Side-chain choices in a nanobody against ribosomal protein L11

The target was 50S ribosomal protein L11, a component of the large ribosomal subunit, from Nephromyces sp. ex Molgula occidentalis.

Target sequence, possibly a single domain: MLKKIIKKIKIQLPSSKAIPNSFLGSILGPYGINIIKFCQEYNNLTKSFLNLQIPVVAIIYSDKSYELKLKTPTLSSLINNYSEGINKKNLYKENLYKIINLKQKEFPLLSFNKIKNHICKSAQSLGVYCSI

Its site combined a strand and adjoining loop running from Ser65 to Thr72, the N-terminal residues, a helical patch at Asn44 and Leu45, and the stretch from Lys105 to Leu109. The binder was a 124-residue nanobody, numbered here sequentially rather than by an antibody scheme.

Starting design: QVQLVESGGGLVQAGDSLRLACAASGIPVSSISVGWFRQAPGKEREYIARIQIFDDSTYYADSVKGRYTISRDNAKNTAYLQMNSLKPEDTANYYCAALREYSTATHEQGWDYWGQGTQVTVSS

Folding the sequences together gives this model.
Amino acid sequence: MLKKIIKKIKIQLPSSKAIPNSFLGSILGPYGINIIKFCQEYNNLTKSFLNLQIPVVAIIYSDKSYELKLKTPTLSSLINNYSEGINKKNLYKENLYKIINLKQKEFPLLSFNKIKNHICKSAQSLGVYCSI
Amino acid sequence: QVQLVESGGGLVQAGDSLRLACAASGIPVSSISVGWFRQAPGKEREYIARIQIFDDSTYYADSVKGRYTISRDNAKNTAYLQMNSLKPEDTANYYCAALREYSTATHEQGWDYWGQGTQVTVSS
Repeated sequence: MLKKIIKKIKIQLPSSKAIPNSFLGSILGPYGINIIKFCQEYNNLTKSFLNLQIPVVAIIYSDKSYELKLKTPTLSSLINNYSEGINKKNLYKENLYKIINLKQKEFPLLSFNKIKNHICKSAQSLGVYCSI
Repeated sequence: QVQLVESGGGLVQAGDSLRLACAASGIPVSSISVGWFRQAPGKEREYIARIQIFDDSTYYADSVKGRYTISRDNAKNTAYLQMNSLKPEDTANYYCAALREYSTATHEQGWDYWGQGTQVTVSS
């Protein structure tokens, strides 16, 4: 028999530093998911990122198995992580391009300039000045 | 729109090698995770291999591990499945599938885009 999807859970977790806590227990526990193993798997999948927030969709199946889909880190966490200068108010060209290249993979049909403009508009809302 | 087209199937003998191709259009192959499934007559689709978006990490099912290799060629916008030491039990319709996310999905319902399939027949 084909496994049925019984729930899709959308959560946002810190990269490489998810901990088994009461929040995850209340969300995943009713489905019989081992929270310790869940955190270990997620932390291993995101070990290359530091200090970022990752949108995660957990797909839960009828046999109590689950699968993960991970999106790129949130734009606000990327901007805050890559901002530099006095009081972290500046997003310089090199780091701006790193964020653009990462988001381009998620939005491959948008132009480079459209992605850049969106990132810089979001940075302004966070009090961060984009270089050029 | 994302479209996937498989090719390279055919009739081969046990022990032979075969390379399947999955040509992507509407999206760069570098912007998707690509998976391969197969379906033998009268059976459910079996997840056999994946290459992930972002880091190109790979997975292989135990039934094909060591014999199959998944790869991608960004210049040709195509993913490949190299199949070596083929056995009659590898006879199936082979499908490529894609996601726009990094995913641990192994069930067909977790995959968003599908090709129409290419038949591989391995005679003894």

No binder was made or tested, and all structures and binding effects were predictions. Each candidate carried one substitution and was compared with the best design so far.

The first candidate had glutamate in place of Gln109, in CDR3, and its predicted interaction with the target was weakened. Glutamine had touched the target's Leu2 and Ile5 and hydrogen-bonded to the backbone of Lys3. Glutamate, similar in shape but charged and unable to donate a hydrogen bond, kept only the Ile5 contact.

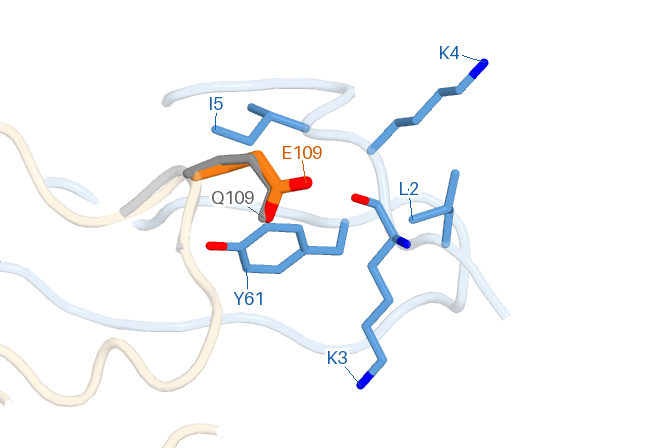
Glutamate (orange) in place of Gln109 (gray), with target residues Leu2, Lys3 and Ile5 in blue. In every panel, a dashed line is a polar contact in that particular model; the text follows the consensus of the predictions, so the two can differ.

With arginine in place of Gln109, the binder was expected to bind less tightly. Arginine kept the bond to the target's Lys3 backbone but left Leu2 and Ile5, and the binder's His107 lost its packing against target Glu67. Both replacements suggested that a neutral side chain suited this partly hydrophobic spot, and glutamine stayed.

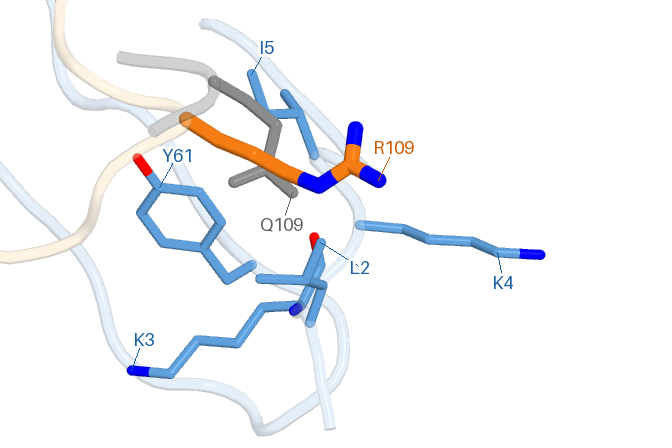
Arginine in place of Gln109, near the target's Leu2, Lys3 and Ile5.

Glutamate in place of Leu99, also in CDR3, left the predicted interaction at about the strength of the best design so far. Leucine had rested against the target's Lys69. Glutamate formed a salt bridge with that lysine, as did the binder's Glu101, but binder Asp112 lost its own bridge and Ser103 lost its hydrogen bond to the target's Leu68 backbone. Gains and losses apparently cancelled, and leucine was retained.

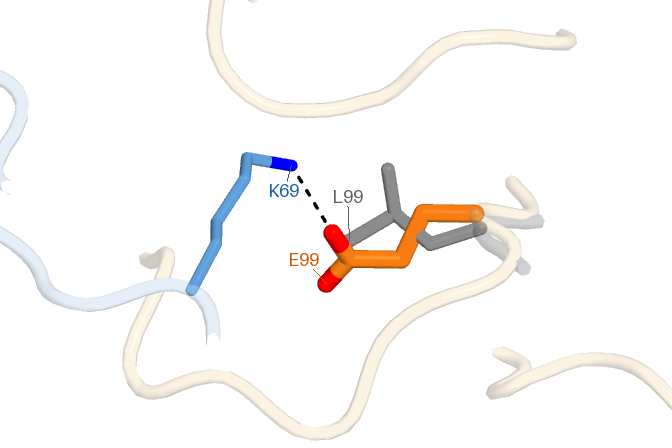
Glutamate in place of Leu99, beside the target's Lys69.

There was reason to expect that arginine in place of Glu108 would make binding neither stronger nor weaker. Glutamate had lain against the target's Leu2, whereas arginine found no steady partner. This CDR3 contact therefore seemed to contribute little, and the substitution was not adopted.

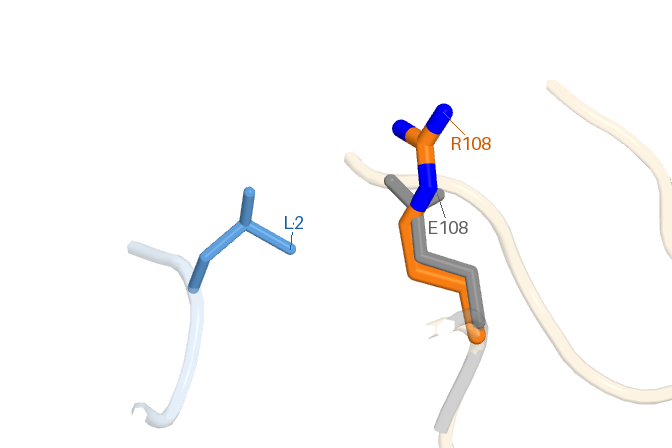
Arginine in place of Glu108, with the target's Leu2.

In the candidate with histidine in place of Thr104, the predicted interaction was greatly weakened. This CDR3 threonine had touched the target's Leu45 and made hydrogen bonds to the Leu68 backbone. The histidine variant could not be placed on the target with confidence, so a poor fit of its rigid ring was only a possible explanation.

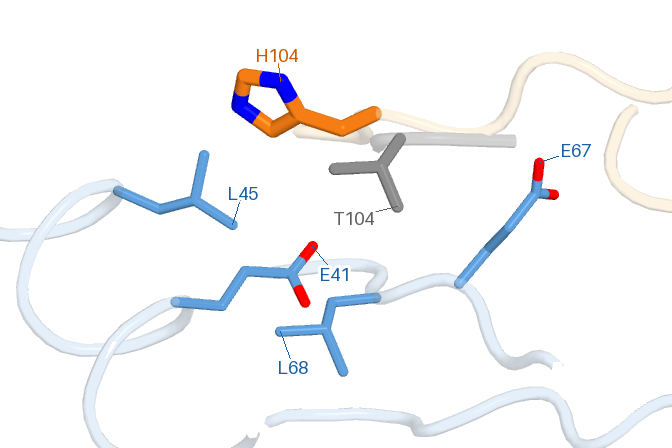
Histidine in place of Thr104, with the target's Leu45, Glu67 and Leu68.

With arginine in place of Thr104, the binder was expected to bind more tightly. Arginine gave up threonine's bonds to the target's Leu68, but stayed against Leu45 and reached Asn44 with a hydrogen bond, while the binder's Ala105 gained contact with target Glu67. A flexible chain with a polar tip could plausibly serve both helix residues as histidine could not. This candidate became the best design so far.

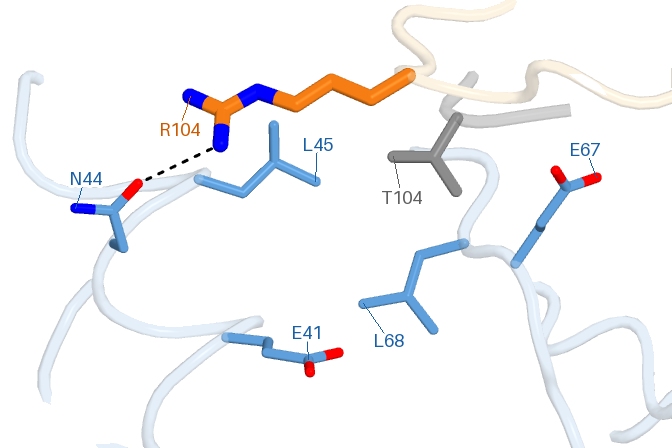
Arginine in place of Thr104, with the target's Asn44, Leu45 and Leu68.

Tryptophan in place of Ser103, in CDR3, cost the predicted interaction much of its strength. Serine had hydrogen-bonded to the target's Leu68 backbone and touched Lys69. The pose shifted, and tryptophan instead met the target's Thr46, Phe49, Leu70 and Lys71, bonding to the backbone of the last two. Other contacts were reshuffled, and the binder's Ser31 lost its bond to the target's Lys105 backbone. The ring was probably too bulky for the original arrangement.

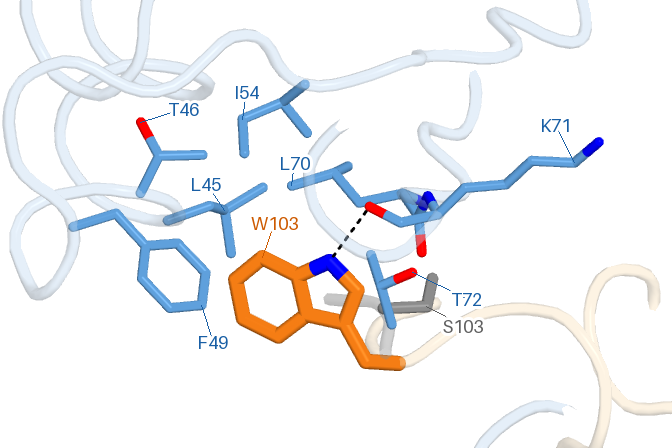
Tryptophan in place of Ser103, with the old binder laid onto the new pose, near the target's Thr46, Phe49, Leu70 and Lys71.

There was reason to expect that proline in place of Ser103 would make binding much weaker. No reliable pose emerged, leaving the cause uncertain. Proline restricts the backbone and, like tryptophan, lacks serine's hydroxyl, so a small polar residue seemed to suit this place along the target's strand. Serine stayed.

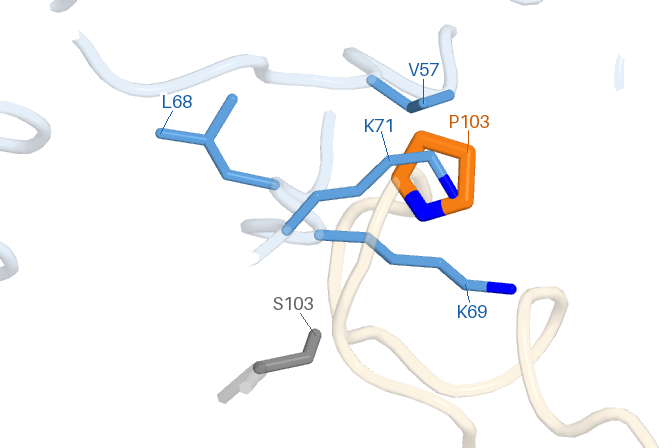
Proline in place of Ser103, laid onto the earlier design's pose, near the target's Leu68 and Lys69.

In the candidate with arginine in place of His107, in CDR3, the predicted interaction was strengthened. Like histidine, arginine lay against the target's Lys3, Tyr61 and Glu67 and bonded to Glu67 through its backbone. It exchanged a hydrogen bond to Lys3 for one to Ser65 and a salt bridge with Asp63. Elsewhere, binder Ser30 and Ile53 gained contacts with target Lys105, and binder Gln109 with target Tyr61, so the benefit need not have been local. The substitution was carried forward.

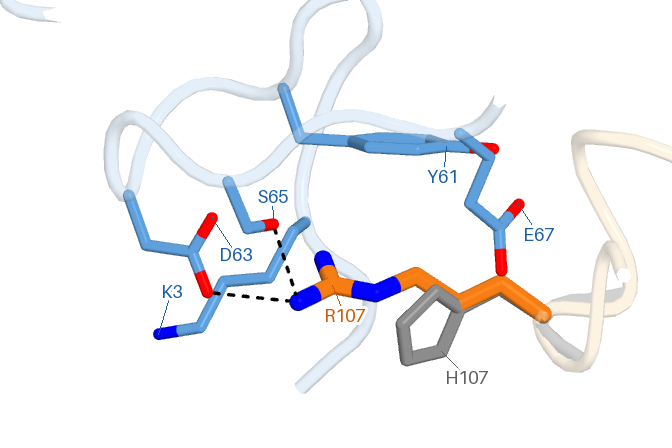
Arginine in place of His107, among the target's Lys3, Tyr61, Asp63, Ser65 and Glu67.

With tryptophan in place of Ile27, in CDR1, the binder was expected to bind more tightly. Isoleucine had touched only the target's Pro108, while the broad indole ring covered Leu109 too, probably burying more nonpolar surface. The binder's Glu101 also gained a salt bridge with target Lys71. Tryptophan joined the two arginines in the best design so far.

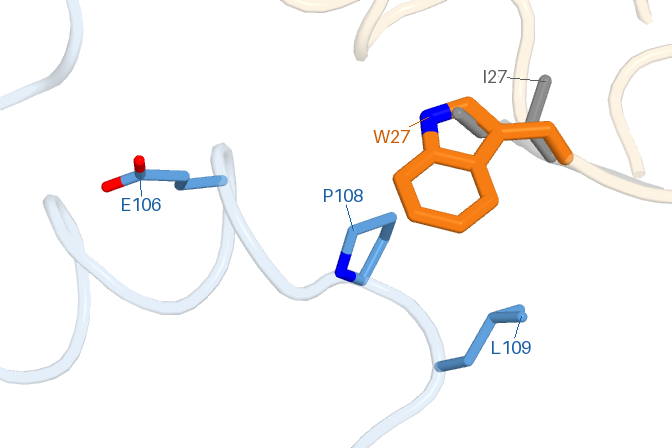
Tryptophan in place of Ile27, with the target's Pro108 and Leu109.

Leucine in place of Tyr102, in CDR3, sharply reduced the strength of the predicted interaction. Both residues touched the target's Leu70 and paired with it backbone to backbone, so the contacts did not explain the loss. The aromatic ring may have filled the space better or supported the loop, and tyrosine stayed.

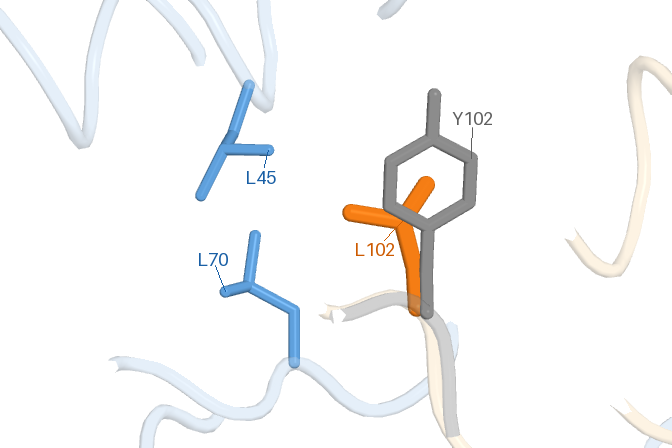
Leucine in place of Tyr102, near the target's Leu45 and Leu70.

There was reason to expect that leucine in place of Phe54, in CDR2, would leave binding about as strong. Phenylalanine had spanned the target's Thr72 and Lys105. Leucine reached only Lys105, while the binder's Glu101 gained packing against target Lys71. A smaller hydrophobic group seemed sufficient, but without a gain it was not kept.

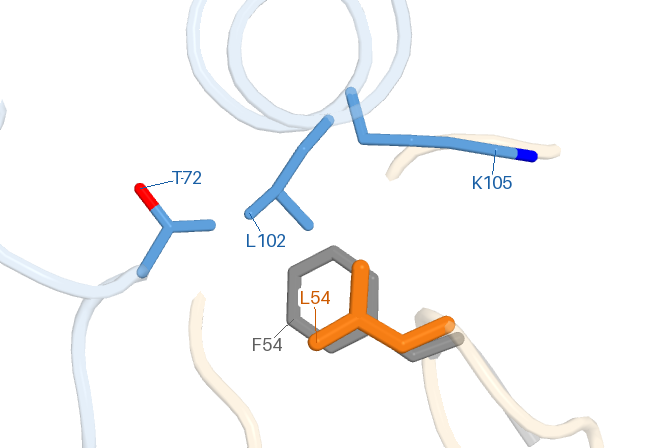
Leucine in place of Phe54, with the target's Thr72 and Lys105.

In the candidate with tryptophan in place of Ile53, the predicted interaction was greatly weakened. This CDR2 isoleucine had only grazed the target's Lys105. Tryptophan touched Thr72, Lys105 and Glu106, but the binder's Phe54 lost its contact with Thr72. The added bulk probably crowded a neighbor that already fitted.

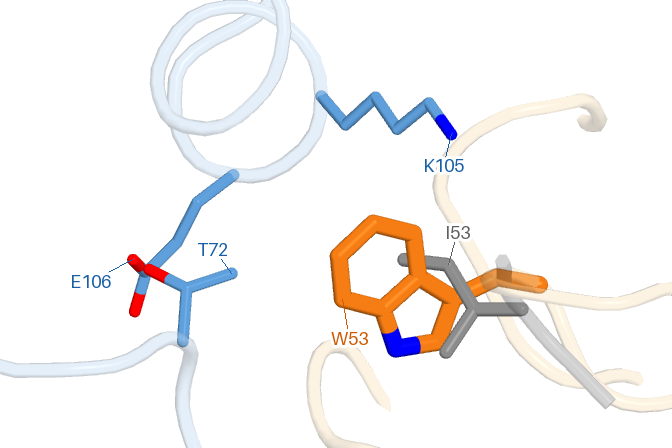
Tryptophan in place of Ile53, with the target's Thr72, Lys105 and Glu106.

With tyrosine in place of Ser31, in CDR1, the binder was expected to bind far less tightly. Serine had touched the target's Pro108 and hydrogen-bonded to the Lys105 backbone. Tyrosine leaned on both residues but lost the bond, presumably because its hydroxyl lay too far out. Serine was retained.

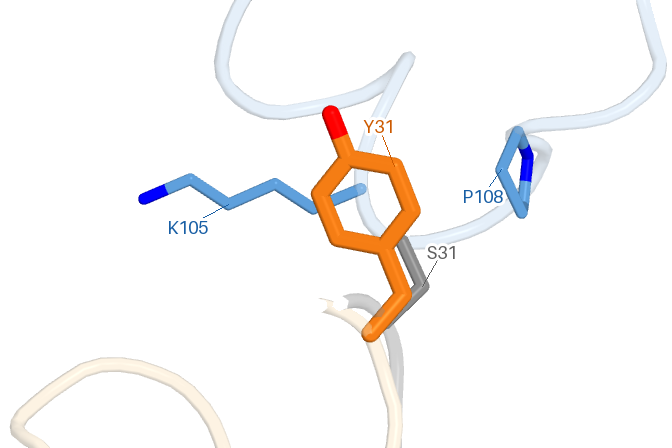
Tyrosine in place of Ser31, with the target's Lys105 and Pro108.

Glutamine in place of Arg107 kept the predicted interaction at about the strength of the best design so far. It preserved the packing against the target's Lys3, Tyr61 and Glu67 and the backbone bond to Glu67, but lost the links to Asp63 and Ser65. The bridge from binder Glu101 to target Lys71 also disappeared. Arginine stayed, although its advantage over histidine now seemed to owe more to flexible fit than to charge.

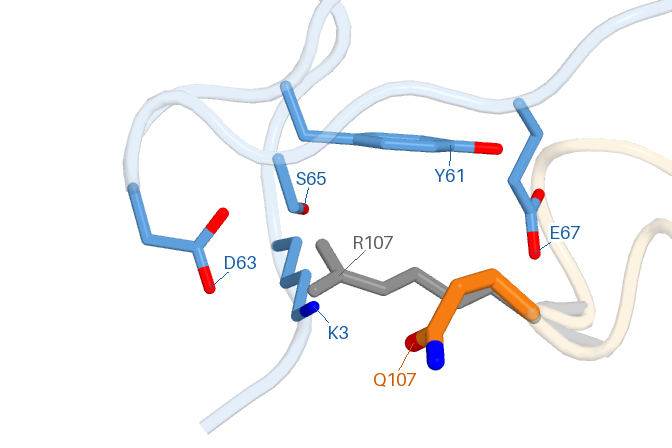
Glutamine in place of Arg107, among the target's Lys3, Tyr61, Asp63, Ser65 and Glu67.

There was reason to expect that glycine in place of Ile53 would make binding weaker. The light contact with the target's Lys105 vanished, along with the bridge from binder Glu101 to target Lys71. Since both tryptophan and glycine fared worse, a medium-sized side chain may have helped hold CDR2 in shape.

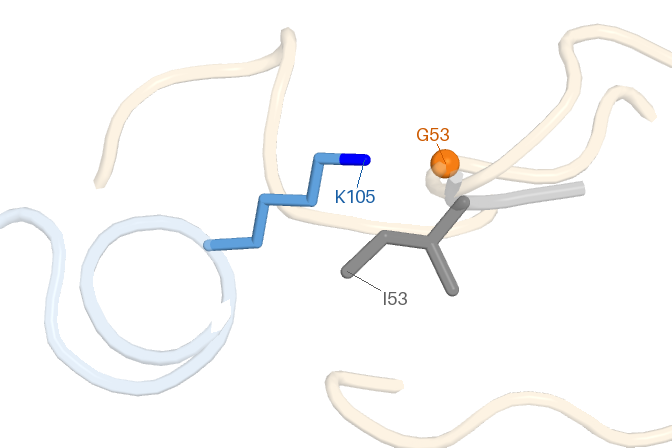
Glycine in place of Ile53, near the target's Lys105.

The best design overall carried Trp27, Arg104 and Arg107. Its interface was modelled with confidence, and it was predicted to bind far better than the starting design.

Final design: QVQLVESGGGLVQAGDSLRLACAASGWPVSSISVGWFRQAPGKEREYIARIQIFDDSTYYADSVKGRYTISRDNAKNTAYLQMNSLKPEDTANYYCAALREYSRATREQGWDYWGQGTQVTVSS

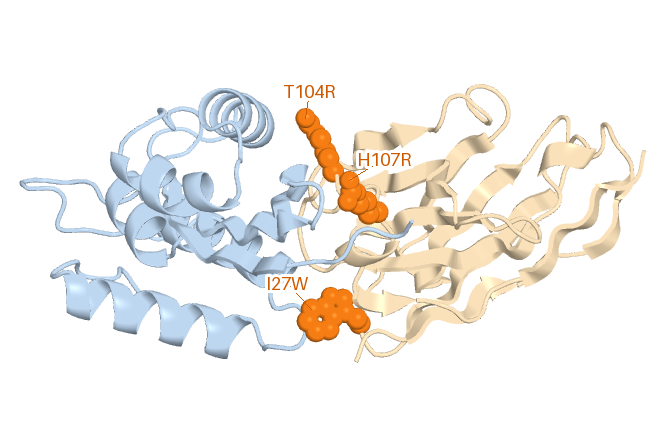
The final complex, with the target pale blue, the binder pale orange and the side chains that differed from the start as orange spheres.

The predictions favored a CDR3 laid along the target's Glu67 to Lys71, held by backbone hydrogen bonds and by salt bridges from binder Glu101 and Asp112. Within that loop they favored tyrosine at 102, a small serine at 103, arginine at 104 reaching the target's Asn44 and Leu45, a flexible polar side chain at 107, and neutral glutamine at 109. Around the target's Lys105 to Leu109, they favored a broad aromatic ring at binder position 27, serine at 31, and hydrophobic residues at 53 and 54. Binder positions 99 and 108 tolerated the changes in charge that were tried.

The predictions argued against large rings at binder positions 31, 53 and 103, proline at 103, histidine at 104, leucine at 102, glycine at 53, and either charge at 109. Extra contacts tended not to pay when they displaced existing ones.